The starting design is a 116-residue nanobody (VHH) that sits against a SUI1 domain-containing protein from Opisthokonta, with its CDR3 on the target's helices and its other contacts mostly on neighbouring loops.

Target sequence: MFPSNDVKEDQNILHVRICQQPSRRFLTVVEGIPEENCPMISETLKRKLACRGTHIKNKKTVEFSGDHSYNIKEMLQTLMPGYQIIIHGKK

Starting design: QVQLQESGGGLVQAGGSLRLSCVASGRISSNNTMVWFRQAPGKERKFVAAINIGGYNYAESVKGRFTISRDNAKNTVHLQMNSLKPEDTAVYYCHSVDIPTLKEYWGKGTQVTVSS

Computed backbone of the complex, before any changes:
């Protein structure tokens, strides 16, 4: 099977990465969000996750403080229907 | 506080076209995503198409045949369905998500039946 995604299916994928900072604190980074949706994702999820949320301008990316890998997928599926959510770097 | 009402379903021959409409009543955020889902008998509800401020996307099975569009002035979303196939037979549901509560709203559905 081809990768199940063509170029347009790549636009329908959100990548969630957990990054550990030098302070040993974590960030949850969500990539692939259409730029126009990033403010809504940032504002909605920072409230629901009770964390800091930052839209990284022009990168289709929102970052959230903490490791939210276990509870962010369902929220993203609700906010971005039709998108595949891939969780990377769970450690 | 959002109510969704679908219309435009019916019986059509394979190769035919139908245009579905979904009218939203109540307040809709400009950030809301409007979605069409469908559910065939005995199957799970499946994504068809969505439209929001960032653009639109389609399930692979309907690309090139279905077109989603939105009339913000009338709080209406349309699904133009061309080149219909028997496997498109389903109840089609309109769906919206309230921001920031993440509360979901579903219409009651409209039946589309495609005969061979």
């Amino acid at each position: 099977m081809f990768p199940s995604n063509d170029v347009k299916e790549d636009q329908n994928i959100l990548h969630v990465r957990i990054c550990q900072q030098p302070s040993r604190r974590f960030l949850t980074v969500v990539e692939g969000i259409p730029e126009e949706n990033c403010p809504m994702i940032s504002e909605t999820l920072k409230r629901k996750l009770a964390c800091r949320g930052t839209h990284i301008k022009n990168k289709k990316t929102v970052e959230f403080s903490g490791d939210h890998s276990y509870n962010i997928k369902e929220m993203l599926q609700t906010l971005m229907p039709g998108y595949q959510i891939i969780i990377h770097g769970k450690k | 506080q959002v109510q969704l009402q679908e219309s435009g379903g019916g019986l059509v021959q394979a190769g035919g076209s139908l245009r579905l409409s979904c009218v939203a009543s109540g307040r809709i955020s400009s950030n809301n995503t409007m979605v069409w889902f469908r559910q065939a008998p005995g199957k799970e509800r499946k994504f068809v198409a969505a439209i929001n401020i960032g653009g639109y996307n389609y399930a692979e099975s309907v690309k090139g045949r279905f077109t989603i569009s939105r009339d913000n002035a009338k709080n209406t979303v349309h699904l133009q369905m061309n080149s219909l196939k028997p496997e498109d037979t389903a109840v089609y549901y309109c769906h919206s998500v309230d921001i920031p509560t993440l509360k979901e709203y579903w219409g009651k559905g409209t039946q589309v039946t495609v005969s061979s």

All structures and outcomes here are computed predictions, and none is measured in the laboratory. Numbering runs sequentially along each chain, without an antibody scheme.

In the binder's CDR3, Val97 and Glu104 rest on target Thr78, Ile99 on target Met40 and Pro100 on target Arg47. Binder Leu102 lies against target Thr44, Lys48 and Leu79, and binder Thr101 makes a backbone hydrogen bond to that lysine. The binder's Thr33, Val35 and Phe47 gather around target Pro81, while in CDR2, Ile53 meets target Glu36 and Asn57 meets target Asn12. Framework Lys63 forms a salt bridge with target Asp6, and framework Glu60 lies near the like-charged target Glu9.

## Design 1

For p.Asn31Ala/p.Leu102Ala, the prediction is worse binding than the start. In CDR1, Asn31 only grazes target Met40, whereas binder Leu102 lies against target Thr44, Lys48 and Leu79. Both mutations remove side-chain surface, but the variant has no reliable pose and neither can be singled out.

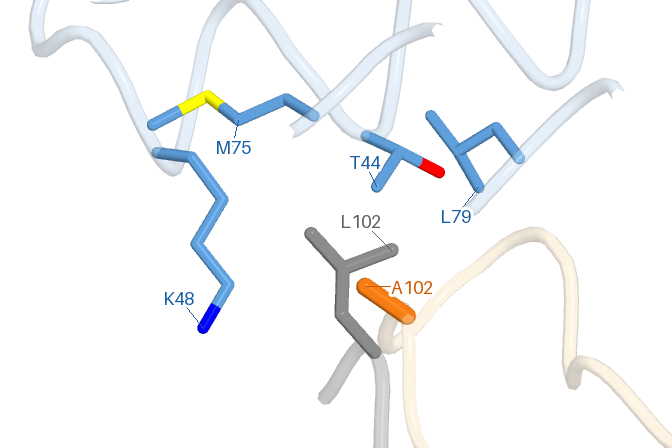
The p.Leu102Ala mutation on the earlier pose, with the old side chain gray, the new one orange and target Thr44, Lys48, Met75 and Leu79 blue. Throughout, dashed lines are the polar contacts of just the one model drawn; the discussion ignores those that don't recur across predictions.

## Design 2

Our model estimates that p.Gly54Trp/p.Val97His greatly diminishes binding. Gly54 in CDR2 skims target Pro34, Glu36 and Asn37, and Val97 in CDR3 rests on target Thr78. The variant cannot be placed with confidence; one or both sites may lack room for a ring.

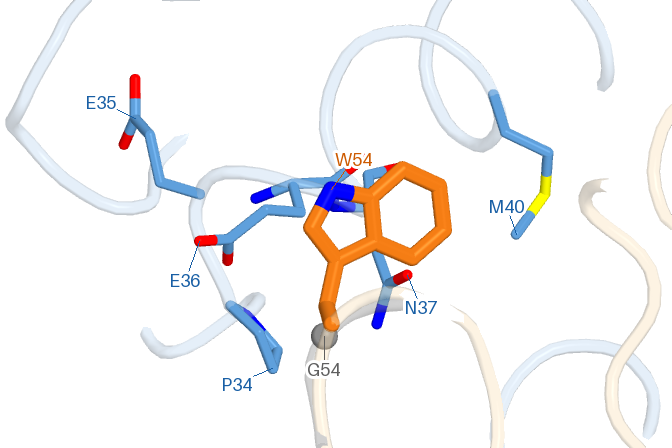
The p.Gly54Trp mutation on the earlier pose, beside target Pro34, Glu36 and Asn37.

## Design 3

With p.Asn52Val in the binder, predicted affinity holds. Asn52 in CDR2 brushes target Asn37, and valine adds light contact with target Leu79 and Pro81. The pose shifts, bringing binder Ile53 onto target Met40, but these nonpolar contacts yield no clear gain and the mutation is not kept.

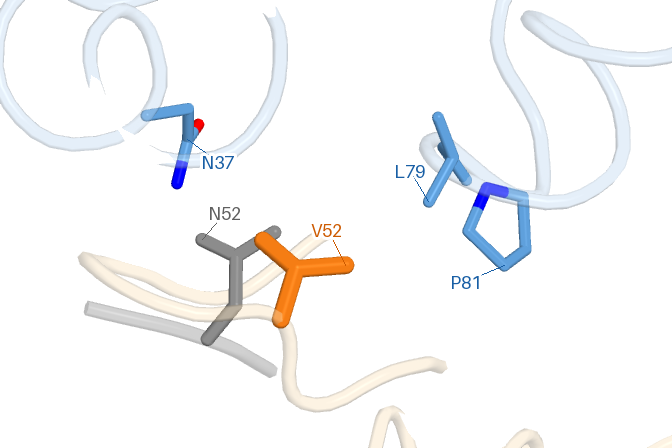
The p.Asn52Val mutation with target Asn37, Leu79 and Pro81.

## Design 4

For p.Gly54Asp/p.Val97Ala, the call is far worse predicted binding. No dependable pose emerges. Aspartate would put a negative charge where glycine skims target Glu36, and alanine would shorten the side chain resting on target Thr78. Either could account for the loss.

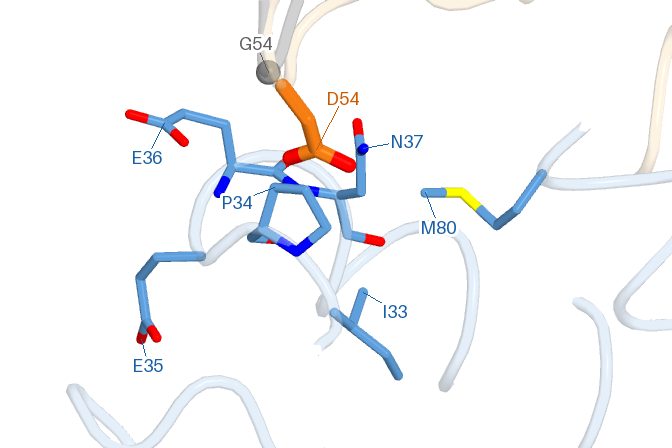
The p.Gly54Asp mutation on the earlier pose, near target Pro34, Glu35, Glu36 and Asn37.

## Design 5

Our model estimates that p.Ile53Val/p.Thr101Ile leaves binding about the same. Valine keeps the CDR2 contact with target Glu36. Binder Ile101 only brushes target Lys48, without the former backbone hydrogen bond, which suggests that this bond is dispensable. Neither mutation is carried forward.

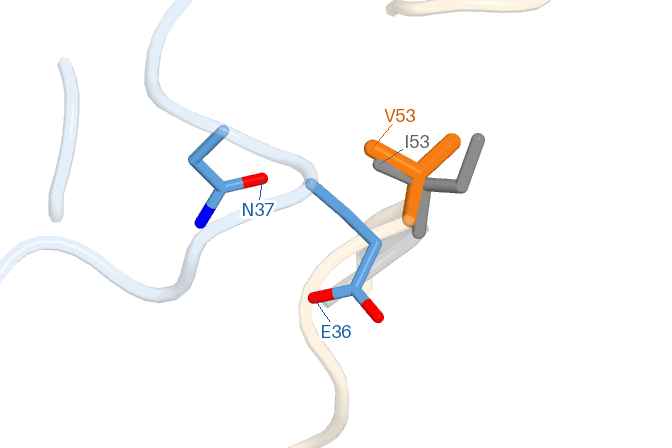
The p.Ile53Val mutation with target Glu36 and Asn37.

## Design 6

When p.Gly54Ser enters the binder, predicted affinity falls. Even this small side chain, introduced alone beside target Pro34, Glu36 and Asn37, leaves the pose uncertain. As in the designs carrying tryptophan and aspartate here, CDR2 may need glycine's close approach or its unusual backbone freedom.

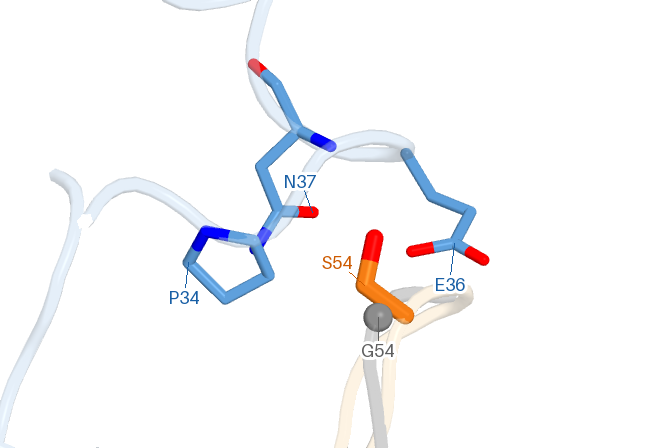
The p.Gly54Ser mutation on the earlier pose, beside target Pro34, Glu36 and Asn37.

## Design 7

For p.Asn57Lys/p.Leu102Phe, the computed verdict is worse binding. A long, positive side chain replaces the amide on target Asn12, and a rigid ring replaces the leucine against target Thr44, Lys48 and Leu79. Either may fit poorly, but the new contacts cannot be assigned reliably.

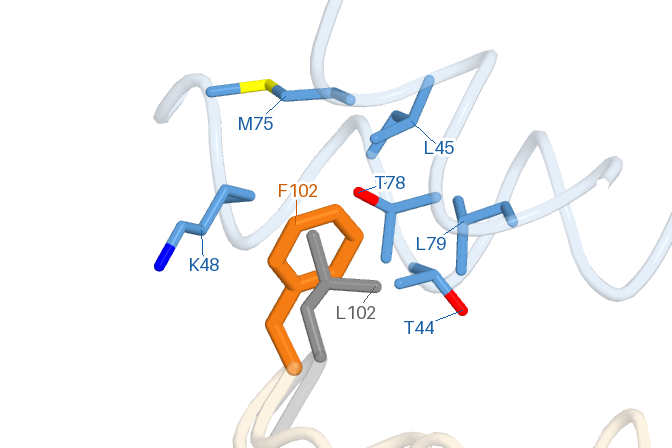
The p.Leu102Phe mutation with target Thr44, Lys48, Met75 and Leu79.

## Design 8

Our model estimates that p.Pro100Val/p.Leu102Lys sharply weakens binding. CDR3 loses the proline on target Arg47 and the leucine on target Thr44, Lys48 and Leu79, and no convincing pose remains. Positive charge beside target Lys48 is a plausible cost, although its effect is not isolated.

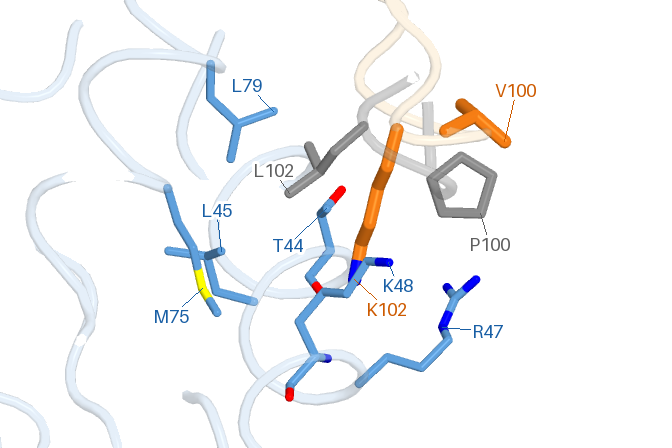
The p.Pro100Val/p.Leu102Lys mutations on the earlier pose, with target Thr44, Arg47, Lys48 and Leu79.

## Design 9

With p.Asn57Asp/p.Pro100Thr in the binder, predicted affinity falls steeply. The original residues lie on target Asn12 and Arg47, respectively, and the variant has no settled placement. Charging the CDR2 side chain may make it costly to bury, while threonine offers a more polar surface than proline.

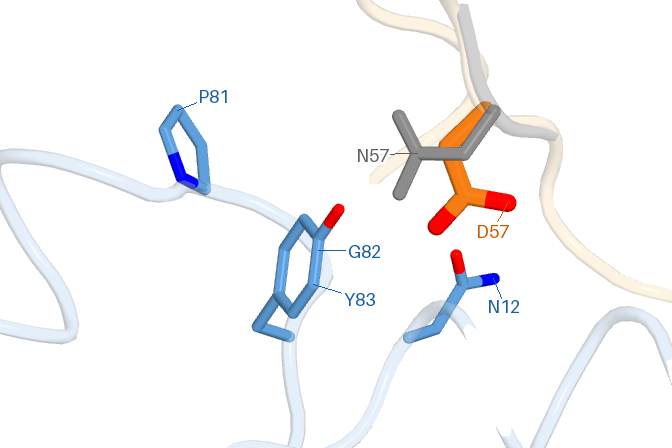
The p.Asn57Asp mutation on the earlier pose, with target Asn12, Pro81, Gly82 and Tyr83.

## Design 10

For p.Thr33Gly/p.Asn57His, the prediction is far worse binding. Glycine removes a CDR1 side chain from target Pro81, histidine puts a ring where asparagine meets target Asn12, and the pose becomes unreliable. Repeated losses on replacing binder Asn57 suggest that it matters, though each involves a second mutation.

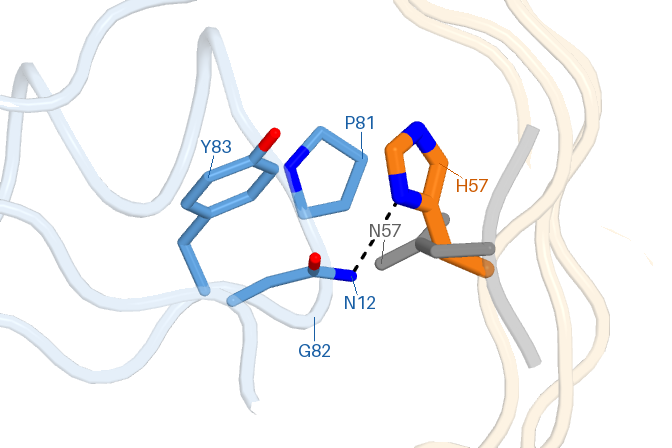
The p.Asn57His mutation with target Asn12, Pro81, Gly82 and Tyr83.

## Design 11

Our model estimates that p.Tyr56Ile boosts binding. Tyr56 in CDR2 has no consistent contact with the target, and isoleucine only grazes target Asn12, so the contacts do not explain the gain. This variant replaces the start as the best design so far.

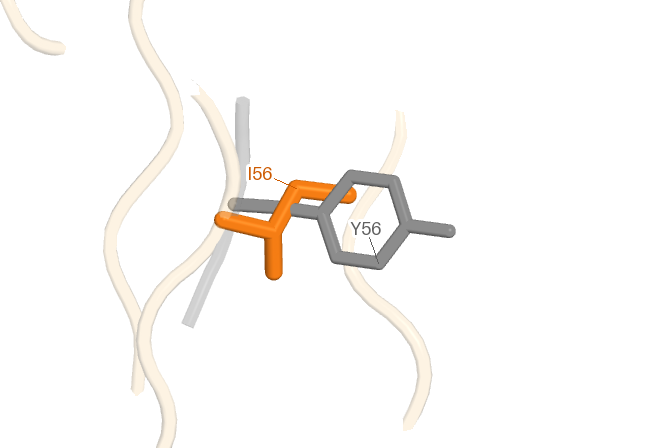
The p.Tyr56Ile mutation, with no target residue near enough to be drawn.

## Design 12

When p.Ile99Arg/p.Pro100Ile is added to the best design so far, predicted affinity drops sharply. Beforehand, binder Ile99 rests on target Met40, and binder Pro100 lightly touches target Thr44 and Lys48. The variant has no trustworthy pose. Arginine may be ill suited to the nonpolar methionine surface, though losing proline could also contribute.

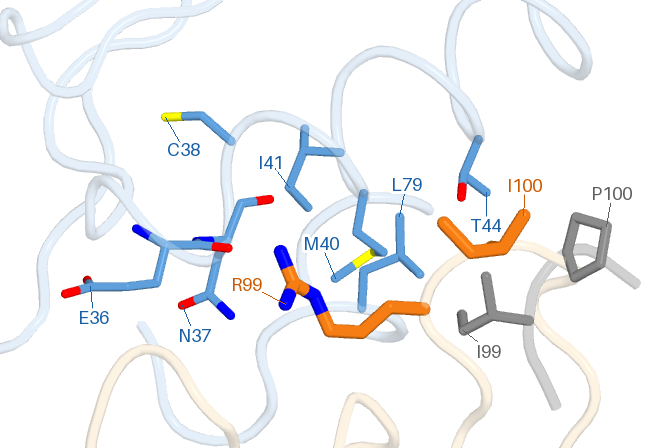
The p.Ile99Arg/p.Pro100Ile mutations on the earlier pose, with target Met40, Ile41, Thr44 and Leu79.

## Design 13

For p.Leu102Met, the call is better predicted binding. Methionine keeps leucine's contacts with target Thr44, Lys48 and Leu79 and also reaches target Met75 and Thr78, perhaps because its unbranched chain adapts to the helical surface. Relative to Design 11, binder Thr101 regains its backbone hydrogen bond to target Lys48 and binder Glu104 returns to target Thr78. Binder Asn31 and Asn57 lose packing on target Met40 and Gly82, respectively. The mutation is kept.

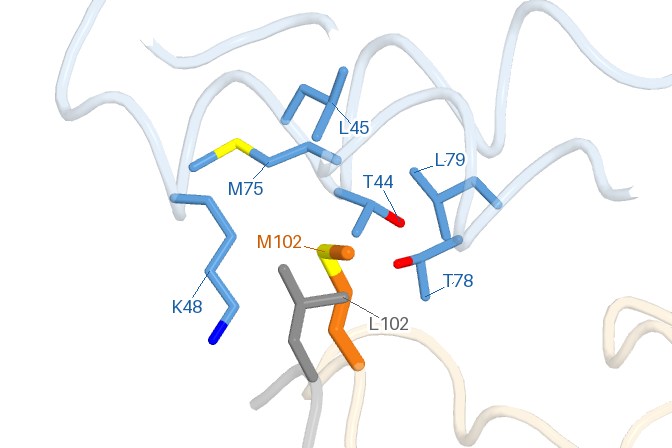
The p.Leu102Met mutation with target Thr44, Lys48, Met75, Thr78 and Leu79.

## Design 14

Our model estimates that p.Ile99Leu/p.Pro100Leu strengthens binding. Binder Leu99 keeps the contact with target Met40, adds target Leu79 and makes a backbone hydrogen bond to target Thr44. Where proline rested on target Arg47, binder Leu100 covers target Met40 and makes backbone hydrogen bonds to target Thr44 and Arg47.

Replacing proline frees a backbone amide and may let the loop settle along the helix, although neither mutation is tested alone. Binder Asn31 returns to target Met40, while binder Thr33 eases off target Pro81 and binder Thr101 loses its bond to target Lys48. Both mutations are carried forward.

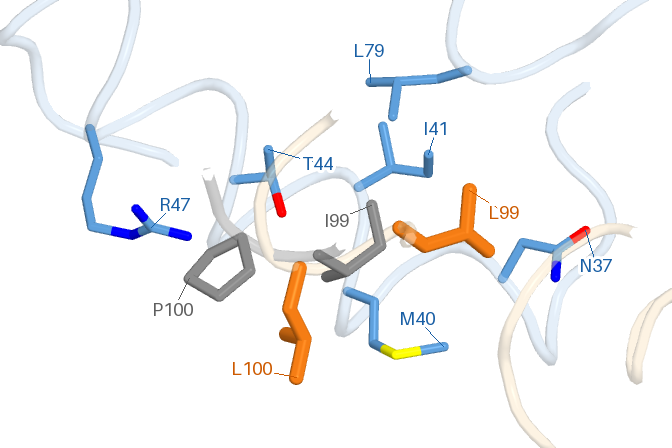
The p.Ile99Leu/p.Pro100Leu mutations with target Met40, Thr44, Arg47 and Leu79.

## Design 15

With p.Thr33Asp/p.Leu99Met in the binder, predicted affinity falls far below that of the best design so far. The new pose is unresolved. Aspartate would bring charge to where threonine brushes the nonpolar target Leu79 and Pro81, and methionine may not reproduce leucine's fit on target Met40 and Leu79.

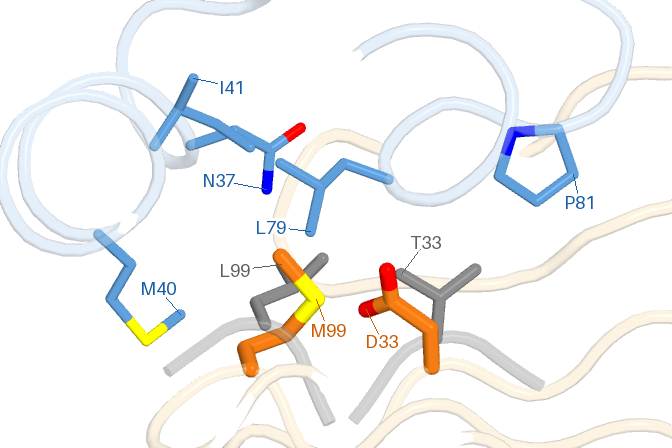
The p.Thr33Asp/p.Leu99Met mutations on the earlier pose, with target Met40, Leu79 and Pro81.

## Design 16

For p.Ile53Lys/p.Asn57Ser, the computed verdict is far worse binding. Binder Ile53 rests on target Glu36, and binder Asn57 now hydrogen bonds to target Asn12 and the backbone of target Pro81. Lysine could in principle pair with the glutamate, yet no reliable pose results. Serine may be too short to maintain asparagine's bonds.

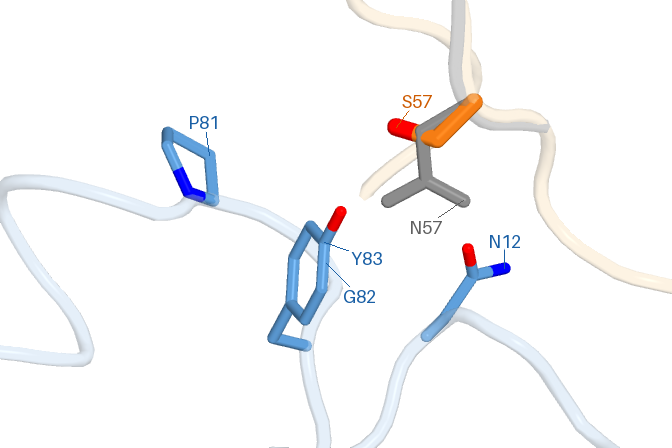
The p.Asn57Ser mutation on the earlier pose, with target Asn12, Pro81, Gly82 and Tyr83.

## Design 17

Our model estimates that p.Leu99Phe/p.Leu100Tyr does not appreciably change binding. Binder Phe99 adds target Asn37 and Ile41 to leucine's contacts. Binder Tyr100 adds packing on target Arg47 but lacks the backbone hydrogen bond to target Thr44. In CDR1, Thr33 regains target Pro81 as Asn31 leaves target Met40. Gains and losses may cancel, and the leucines stay.

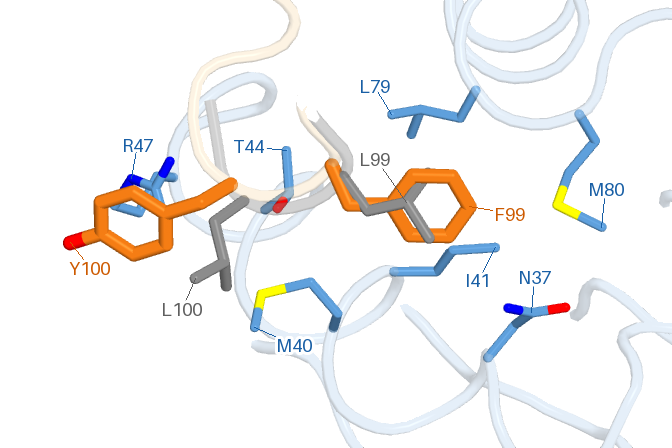
The p.Leu99Phe/p.Leu100Tyr mutations with target Asn37, Met40, Ile41, Thr44 and Arg47.

## Design 18

When p.Val35Phe/p.Asn52Asp enters the binder, expected affinity falls sharply. Binder Val35 sits against target Pro81 and binder Asn52 grazes target Asn37, but the variant cannot be positioned reliably. Phenylalanine may crowd the proline, or the new charge may be poorly accommodated.

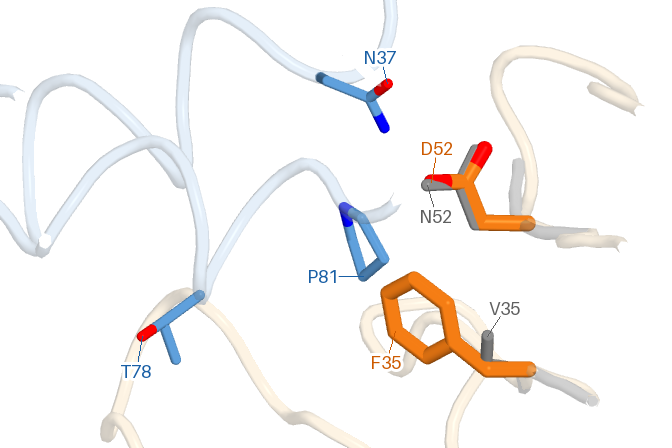
The p.Val35Phe/p.Asn52Asp mutations on the earlier pose, with target Asn37, Thr78 and Pro81.

## Design 19

For p.Asp98Asn/p.Met102Ala, the prediction is better binding. Binder Asp98 has no steady partner on the target, and the neutral asparagine just reaches target Leu79. Of methionine's broad contacts, alanine retains only target Lys48. Binder Val97 gains packing on target Pro81, while binder Asn57 loses its hydrogen bond to that residue's backbone.

These contacts do not readily explain the gain. Alanine at 102 also appears in Design 1, which fares worse, so the accompanying mutation or the remodelled CDR3 may matter. Both mutations are kept.

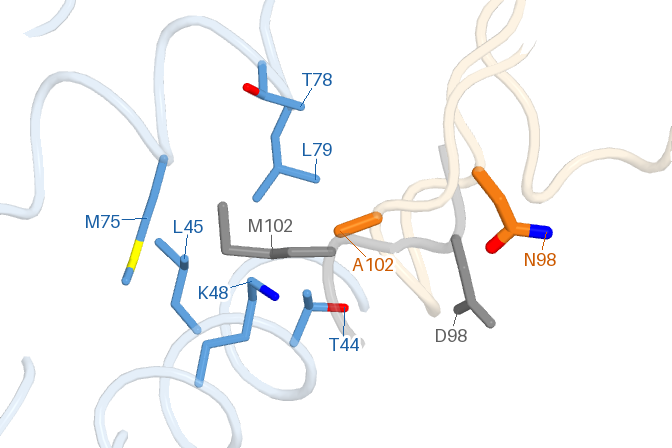
The p.Asp98Asn/p.Met102Ala mutations with target Thr44, Lys48, Met75, Thr78 and Leu79.

## The resulting design

Design 19 is the best overall and differs from the start by p.Tyr56Ile/p.Asp98Asn/p.Ile99Leu/p.Pro100Leu/p.Leu102Ala. It is predicted to bind far better than the starting design, and its interface is modelled with confidence.

Final sequence: QVQLQESGGGLVQAGGSLRLSCVASGRISSNNTMVWFRQAPGKERKFVAAINIGGINYAESVKGRFTISRDNAKNTVHLQMNSLKPEDTAVYYCHSVNLLTAKEYWGKGTQVTVSS

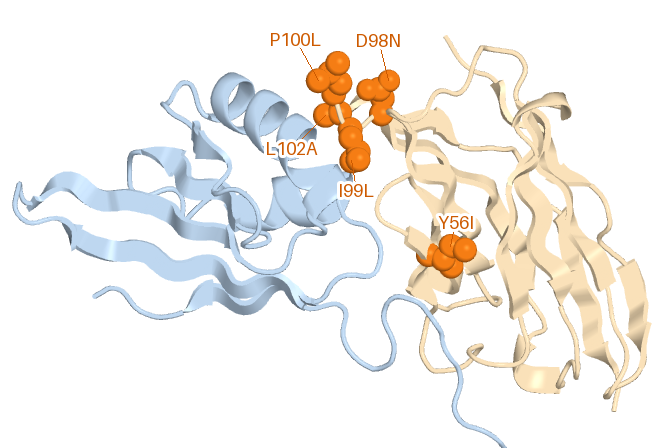
The whole final complex, with the target pale blue, the binder pale orange and side chains that differ from the start as orange spheres.

## What the target favors

The predictions favor a CDR3 with large, uncharged side chains at 99 and 100, covering target Met40 and Leu79 and making backbone hydrogen bonds to target Thr44 and Arg47. Two leucines suffice, and an aromatic pair does about as well. Binder Val35, Phe47 and Val97 supply nonpolar surface around target Pro81, and binder Glu104 rests on target Thr78. The preference at binder position 102 appears to depend on context: methionine improves on leucine, and alanine does well alongside Asn98.

In CDR2, the predictions favor isoleucine or valine at 53, isoleucine over tyrosine at 56, and glycine at 54, which in the final complex makes a backbone hydrogen bond to target Asn37. Asparagine at 57, against target Asn12, also seems worth keeping, since every design that replaces it fares worse.

The clearest thing to avoid is a side chain at binder position 54. On the weaker evidence of paired mutations, the predictions also disfavor new charges at binder positions 33, 52, 53, 99 and 102, a bulky ring at 35, and replacing Val97 with alanine or histidine.